Engineer: The only phenylalanine in our target, an XRE family transcriptional regulator from Cyanophyceae, sits between two aspartates.

Target: MDMLLERKPLIRWKLRELMARKRVSIRKLAELTGMHRNSINHLRDFDVLPQVGAETLEKLCRALQCTPSDLIEYIPEPEEEQI

Starting antibody Fv: VH: QVQLQESGPGLVKPSETLSLTCTVSGGSSPGSIYVWGWIRQPPGKGLEWIGSISQSRTTYYNPSLKSRVTISVDTSKNQFSLKMNSMTAADTAVYYCARLELLPIGPYSDYTHNAFVYWGQGTLVTVSS VL: QSALTQPPSVSGAPGQRVAISCTGSSANIGAGFYVHWYQQLPRTAPKLLIYGDSNRASGVPDRFSGSQSGTSASLVITGLQPEDEADYFCQSGDLRLSALVFGTGTKVTVL

Predicted structure:
Amino acid sequence: MDMLLERKPLIRWKLRELMARKRVSIRKLAELTGMHRNSINHLRDFDVLPQVGAETLEKLCRALQCTPSDLIEYIPEPEEEQI
Amino acid sequence: QVQLQESGPGLVKPSETLSLTCTVSGGSSPGSIYVWGWIRQPPGKGLEWIGSISQSRTTYYNPSLKSRVTISVDTSKNQFSLKMNSMTAADTAVYYCARLELLPIGPYSDYTHNAFVYWGQGTLVTVSS
Amino acid sequence: QSALTQPPSVSGAPGQRVAISCTGSSANIGAGFYVHWYQQLPRTAPKLLIYGDSNRASGVPDRFSGSQSGTSASLVITGLQPEDEADYFCQSGDLRLSALVFGTGTKVTVL
């Protein structure tokens, strides 16, 4: 049933949603973080956790006034026999 | 462009086997992954997924119906078929064939397979003595 | 009981906003399955409207929008038009049932 019961990754990247909720554009986030617009656009386009380090997470959290848990969501498996 | 058409009997007697065929016309994209499905809708009620079959002939069945259902494909005729045995009045419904298509879910090549993009017109099957 | 529950009907005047809920559980929407929405005009086959929670299918006006949060999803129609009068169904996968499941359906009436 794998193809038909395919789910979102359990670790979600929420940067796009958070930027929309806080009304922060790519340009503005680049200004606030000191990152290039291309880097912000790249990170914004993921729905799955990208390769991102602590320094980048710190810059994003400071700029968006949030915590890492606002950017990264874990959706636990619903079944009892998670191993 | 892609068209699906159901064919088969509109009346089936209780305990008999329903046999439906879906004829697919129109092209497929190279490298695309398609899954073909059967969905039914009792009159005035909601939709129920019956089962599906992939290009590689892997079958997927609703477990509530699995003991009575066989889905197959005939690539030489561009057709896929549904057989459902032991029909009862509760099986009276409009039967649809449909195709799941890969749909983008982000700016990268992430896709979803469980959305039915193309549907046949549906065929009413009545189970009556 | 149905895996995905929708209100049986909603109504609005032309130009108004209506919202259709799709209430699931931790076994379906809450397990991370995408929600898709279908429109079924009278005596026609369903037509894909929204896929992957919030993406409009080809040709679907931007007055239709979808969202998902927690174990539920929502379809919103703004600027309601007479041609929007139809039945609407949500759809998800379900781990407990090992199946694709459709919502109970909502009839939208334009007053």

Analyst: Every structure and outcome here is predicted, not measured. H: and L: mark the antibody's heavy and light chains, each numbered sequentially; unprefixed residues are the target's.

Engineer: True or false: H:tyrosine 60 to phenylalanine, L:glycine 93 to leucine and L:leucine 100 to phenylalanine would outperform the start.

Analyst: False, they are predicted to underperform. Neither design docks convincingly, so contacts cannot explain it.

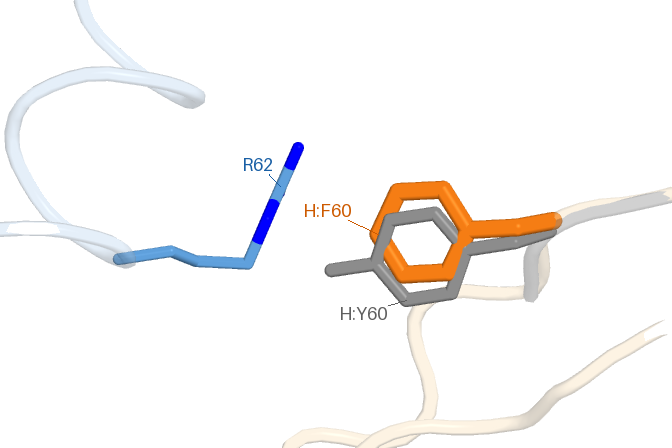
H:tyrosine 60 to phenylalanine with Arg62, showing the old side chain gray, the new orange and the target blue. These views use one predicted model apiece and draw its polar contacts as dashes; the text goes by what most predictions agree on, which may be fewer bonds.

Engineer: Are H:tyrosine 60 to valine, H:tyrosine 108 to tryptophan and H:asparagine 114 to alanine expected to increase affinity?

Analyst: No real change is expected, and the antibody's placement stays uncertain.

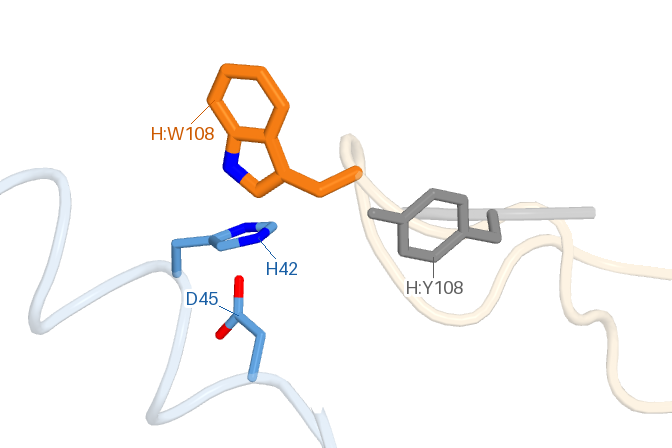
H:tyrosine 108 to tryptophan, with His42 and Asp45.

Engineer: Do H:tyrosine 60 to methionine, L:alanine 27 to glycine and L:leucine 95 to histidine make a better binder?

Analyst: No, the prediction is similar, again without a reliable arrangement. The start remains the parent sequence.

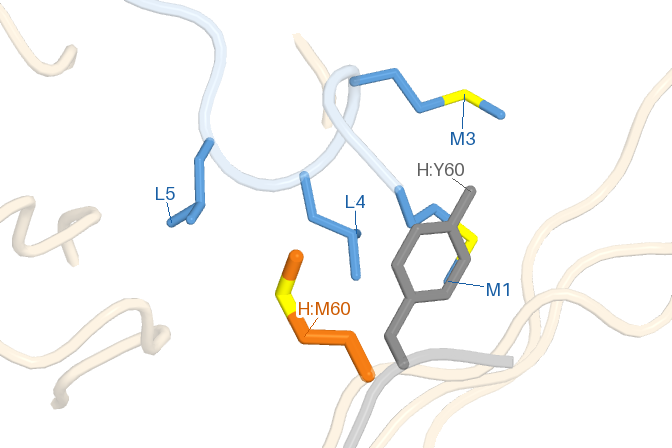
H:tyrosine 60 to methionine, with Met3, Leu4 and Leu5.

Engineer: Do H:aspartate 110 to tyrosine, L:serine 54 to aspartate and L:asparagine 55 to arginine render it less effective?

Analyst: No, more effective in the prediction, and this becomes the parent sequence. A credible complex appears, with H:Tyr110 of CDR-H3 against Pro9. In CDR-L2, L:Asp54 forms a salt bridge with Arg16, while L:Arg55 pairs with Asp45 and hydrogen-bonds to its backbone. Complementary charges plausibly outweigh repulsion between L:Arg55 and nearby Arg16.

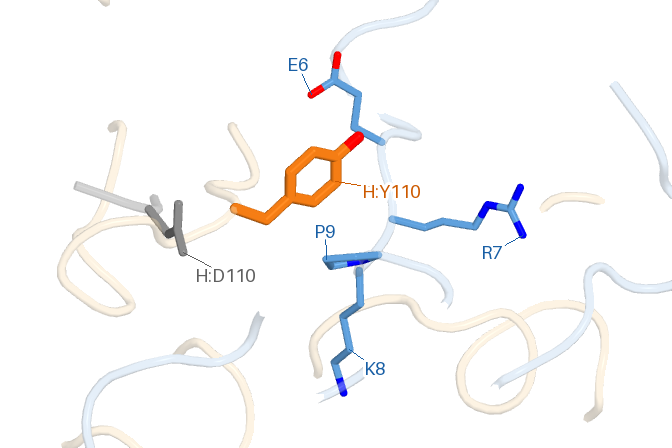
H:aspartate 110 to tyrosine, with Glu6 through Pro9.

Engineer: Is binding impaired by H:leucine 100 to isoleucine, H:isoleucine 105 to glutamine and L:serine 26 to tyrosine?

Analyst: Not at all; predicted binding is greatly enhanced, and all three carry forward. Where L:Ser26 in CDR-L1 grazes Pro78, tyrosine rests against Pro78 and Gln82. H:Ile100 still only brushes Leu4, and H:Gln105 skims Asp45 but no longer Asp47. An aromatic ring suits proline's surface, though no mutation earns sole credit.

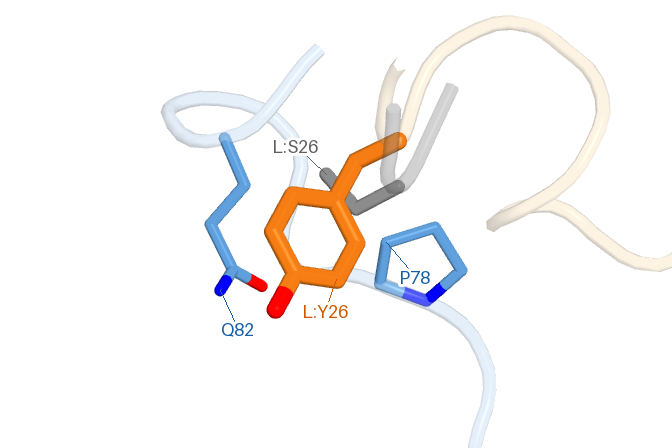
L:serine 26 to tyrosine, with Pro78 and Gln82.

Engineer: True or false: L:glycine 30 to alanine, L:alanine 31 to glycine and L:arginine 96 to threonine would outperform the parent sequence.

Analyst: False, the prediction is far worse. L:Gly31 loses the backbone hydrogen bond to Arg7, while L:Ala30 and L:Thr96 give up faint contacts with Pro78 and Ile83, respectively. Moving the flexible glycine may reshape CDR-L1.

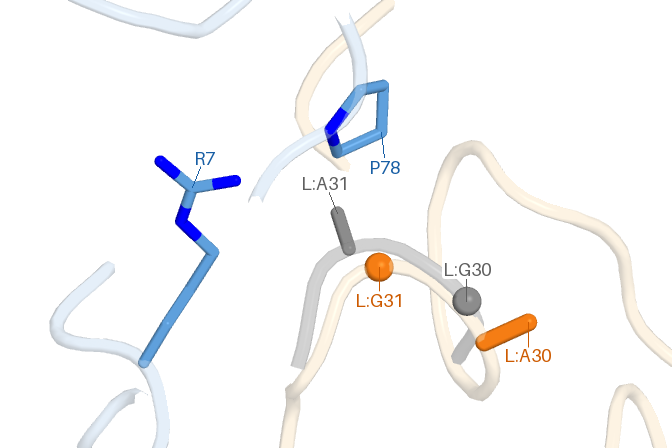
L:glycine 30 to alanine and L:alanine 31 to glycine, with Arg7 and Pro78.

Engineer: Should H:leucine 102 to arginine, H:proline 104 to tyrosine and L:serine 98 to tyrosine increase affinity?

Analyst: No; a large decrease is expected. H:Arg102 gains a salt bridge with Glu6, L:Tyr98 settles onto Leu5, and H:Tyr104 finds no partner. Elsewhere, L:Tyr26 loses its packing against Pro78, and L:Asp54 against Arg16. These mixed changes hardly explain the drop's size.

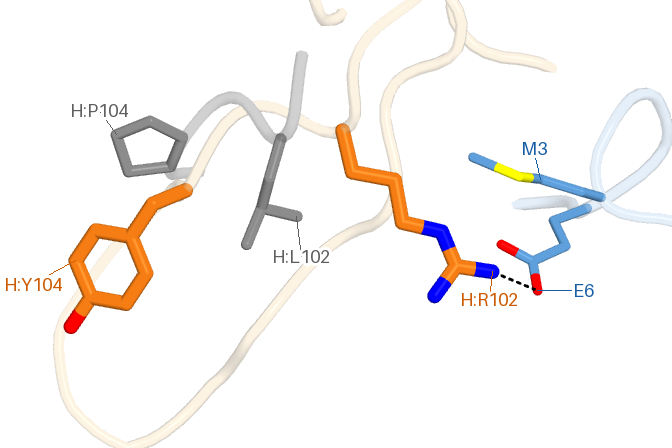
H:leucine 102 to arginine and H:proline 104 to tyrosine, with Met3 and Glu6.

Engineer: Do H:tryptophan 36 to aspartate, H:threonine 112 to serine and L:phenylalanine 33 to tyrosine make a better binder?

Analyst: No, it is modelled as about the same, so the parent sequence stays. H:Ser112 gains a hydrogen bond to Glu6, but L:Tyr33 covers Leu5 through Arg7 just as phenylalanine does, and H:Asp36, like the tryptophan, has no lasting target contact.

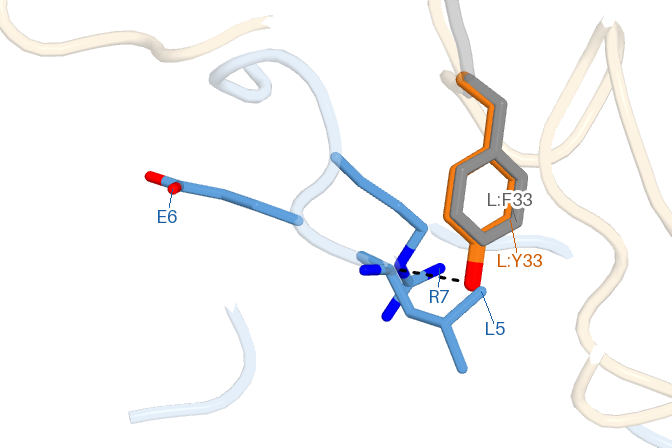
L:phenylalanine 33 to tyrosine, with Leu5, Glu6 and Arg7.

Engineer: Do H:serine 52 to isoleucine, H:proline 107 to serine and L:serine 98 to tyrosine render it less effective?

Analyst: No, it is predicted to be more effective and becomes the parent sequence. Glancing contacts become substantial. H:Ile52 in CDR-H2 meets Met3. L:Tyr98 in CDR-L3 covers Asp2, Leu4 and Leu5, hydrogen-bonding to Asp2. H:Ser107 lies against Phe46 and hydrogen-bonds to His42 and Asp45. Larger side chains probably suit the hydrophobic N-terminal helix, while serine offers a hydroxyl and backbone NH that proline lacks.

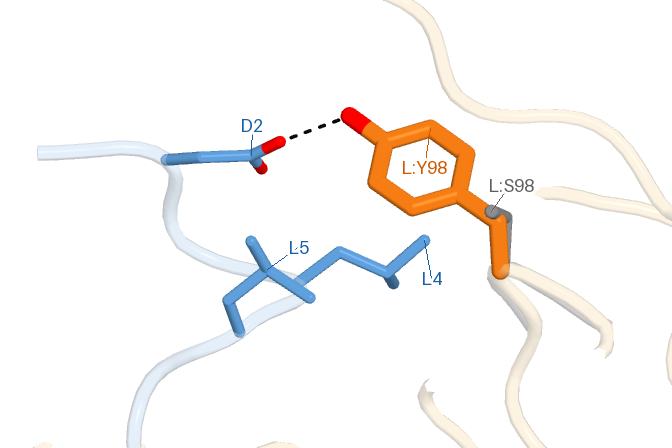
L:serine 98 to tyrosine, with Asp2, Leu4 and Leu5.

Engineer: Is binding impaired by H:tyrosine 60 to tryptophan, H:threonine 112 to lysine and L:aspartate 54 to glutamate?

Analyst: Yes, severely, in the prediction. H:Trp60 keeps tyrosine's contacts, but H:Lys112 loses the hydrogen bond to Glu6, and the longer L:Glu54 trades the Arg16 salt bridge for a place near negative Glu17. Suitable charge seems insufficient without suitable reach.

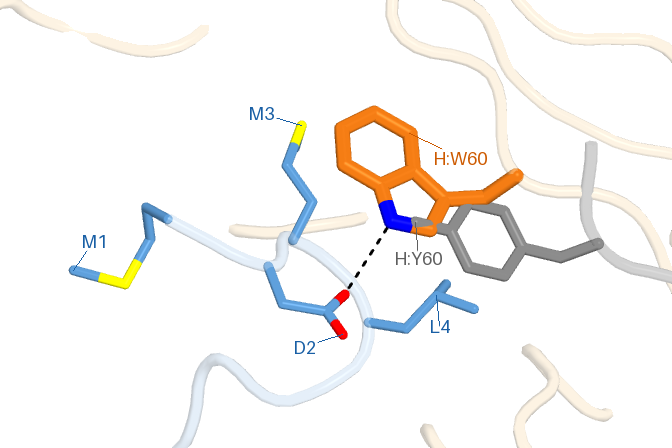
H:tyrosine 60 to tryptophan, with Met1 through Leu4.

Engineer: True or false: H:tryptophan 36 to aspartate, H:leucine 102 to arginine and H:proline 104 to tyrosine would outperform the parent sequence.

Analyst: False, a rough tie is predicted, and none is kept. H:Arg102 again pairs with Glu6, while the other two stay unengaged. Elsewhere, H:Ser107 loses a hydrogen bond to Asp45 and H:Tyr111 its packing against Glu6, perhaps cancelling the gain.

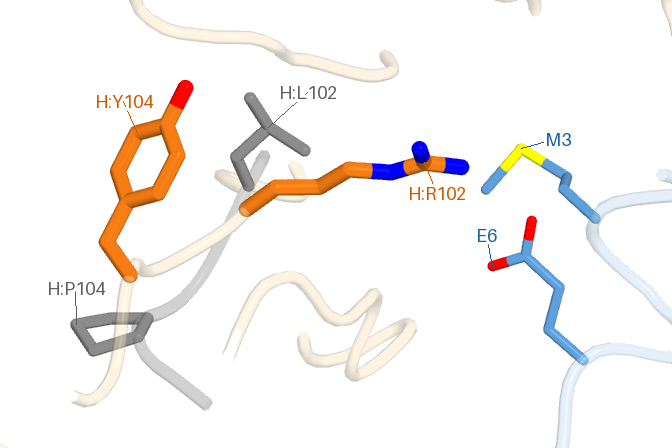
H:leucine 102 to arginine and H:proline 104 to tyrosine, with Met3 and Glu6.

Engineer: Are H:asparagine 114 to glutamine, L:tyrosine 26 to serine and L:phenylalanine 33 to tyrosine expected to increase affinity?

Analyst: No; a steep decrease is expected. H:Gln114 loses the hydrogen bond to Met3's backbone, and L:Ser26 gives up packing against Pro78 and Gln82. These seem likelier causes than L:Tyr33, which bonds to Leu4's backbone and also appears in an earlier tie.

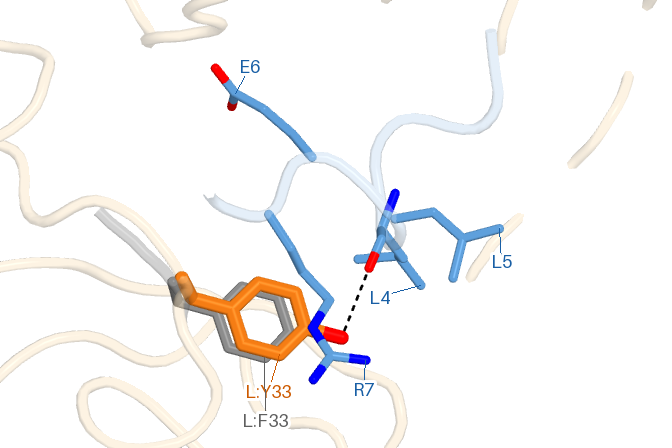
L:phenylalanine 33 to tyrosine, with Leu4 through Arg7.

Engineer: Do H:glycine 106 to tyrosine, H:tyrosine 108 to serine and L:tyrosine 26 to arginine make a better binder?

Analyst: No, a worse one is predicted. L:Arg26 hydrogen-bonds to Gln82 but leaves Pro78. H:Ser108 still meets Phe46, but H:Tyr106 no longer brushes Asp45, and neighbouring H:Ser107 loses a bond there. Either region could be responsible.

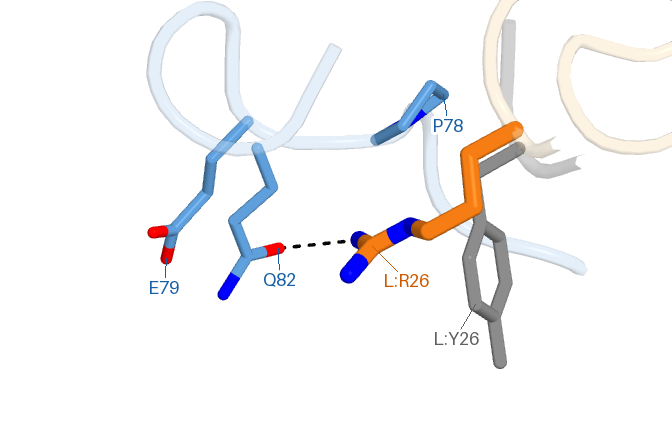
L:tyrosine 26 to arginine, with Pro78, Glu79 and Gln82.

Engineer: Do H:valine 35 to methionine, L:glycine 32 to glutamate and L:tyrosine 34 to glutamate render it less effective?

Analyst: Yes, far less by prediction, with no dependable complex left. In the parent sequence, H:Val35 touches Met3, L:Gly32 bonds backbone to backbone with Lys8, and L:Tyr34 lies on Lys8 and hydrogen-bonds to Asp47. Added bulk or repulsion from Asp47 might disrupt that fit.

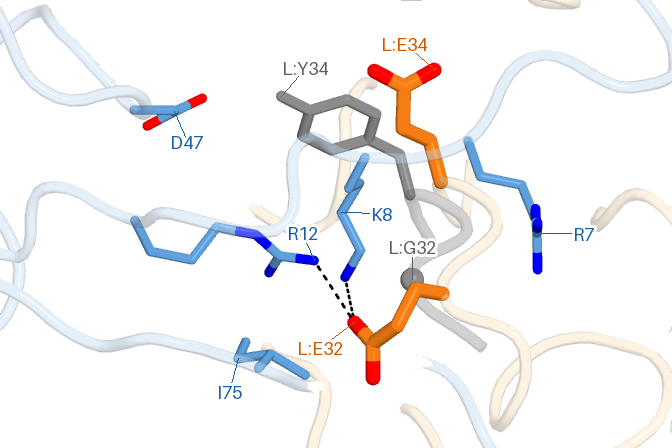
L:glycine 32 and L:tyrosine 34 to glutamate, with Arg7, Lys8, Arg12 and Asp47.

Engineer: Is binding impaired by H:serine 107 to alanine, L:arginine 55 to histidine and L:tyrosine 98 to histidine?

Analyst: Yes, computed binding falls sharply. L:His98 preserves tyrosine's contacts, but H:Ala107 loses the hydrogen bonds to His42 and Asp45, and the shorter, mostly neutral L:His55 loses the salt bridges to Asp45 and Asp47. That polar network probably matters.

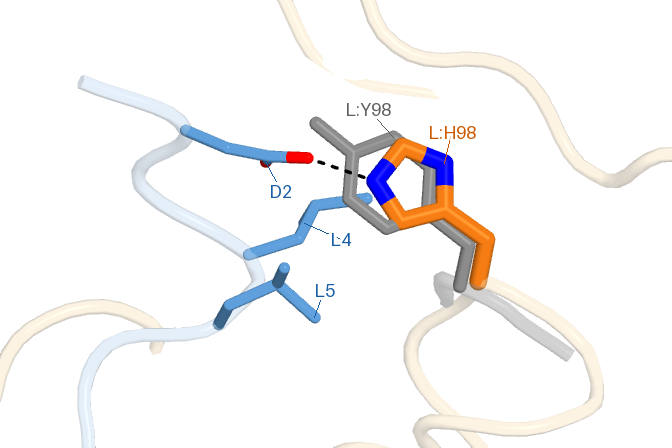
L:tyrosine 98 to histidine, with Asp2, Leu4 and Leu5.

Engineer: Which design is best overall?

Analyst: The ninth, which also carries the mutations of the fourth and fifth. It is predicted to bind far better than the start, with moderate confidence in its interface.

Final sequence: VH: QVQLQESGPGLVKPSETLSLTCTVSGGSSPGSIYVWGWIRQPPGKGLEWIGIISQSRTTYYNPSLKSRVTISVDTSKNQFSLKMNSMTAADTAVYYCARIELLPQGSYSYYTHNAFVYWGQGTLVTVSS VL: QSALTQPPSVSGAPGQRVAISCTGSYANIGAGFYVHWYQQLPRTAPKLLIYGDDRRASGVPDRFSGSQSGTSASLVITGLQPEDEADYFCQSGDLRLYALVFGTGTKVTVL

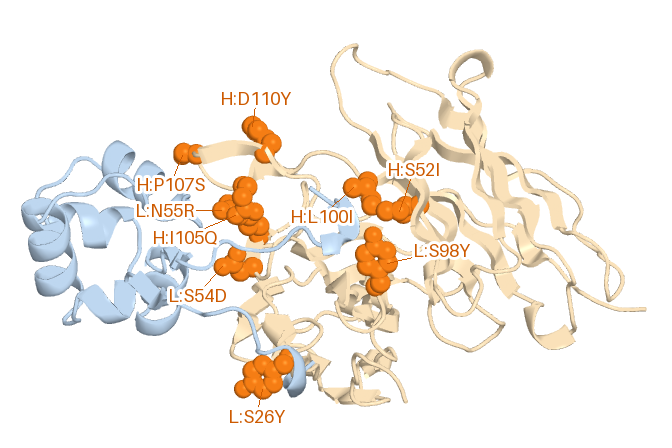
The final complex, with the target pale blue, the binder pale orange and mutated side chains as orange spheres.

Engineer: What does this target want from a binder?

Analyst: With mutations always grouped, individual roles are inferences. The predictions favor hydrophobic and aromatic cover for Met3 through Leu5 from H:Val35, H:Ile52, H:Tyr60, L:Phe33 and L:Tyr98, plus the ring of L:Tyr26 against Pro78. They favor short hydrogen-bonding side chains at H:Ser107, H:Thr112 and H:Asn114, L:Asp54 opposite Arg16, and L:Arg55 reaching the aspartates flanking Phe46. They argue against lengthening those short polar residues, disturbing CDR-L1's backbone along Arg7 and Lys8, or placing negative charge near Glu17 or Asp47.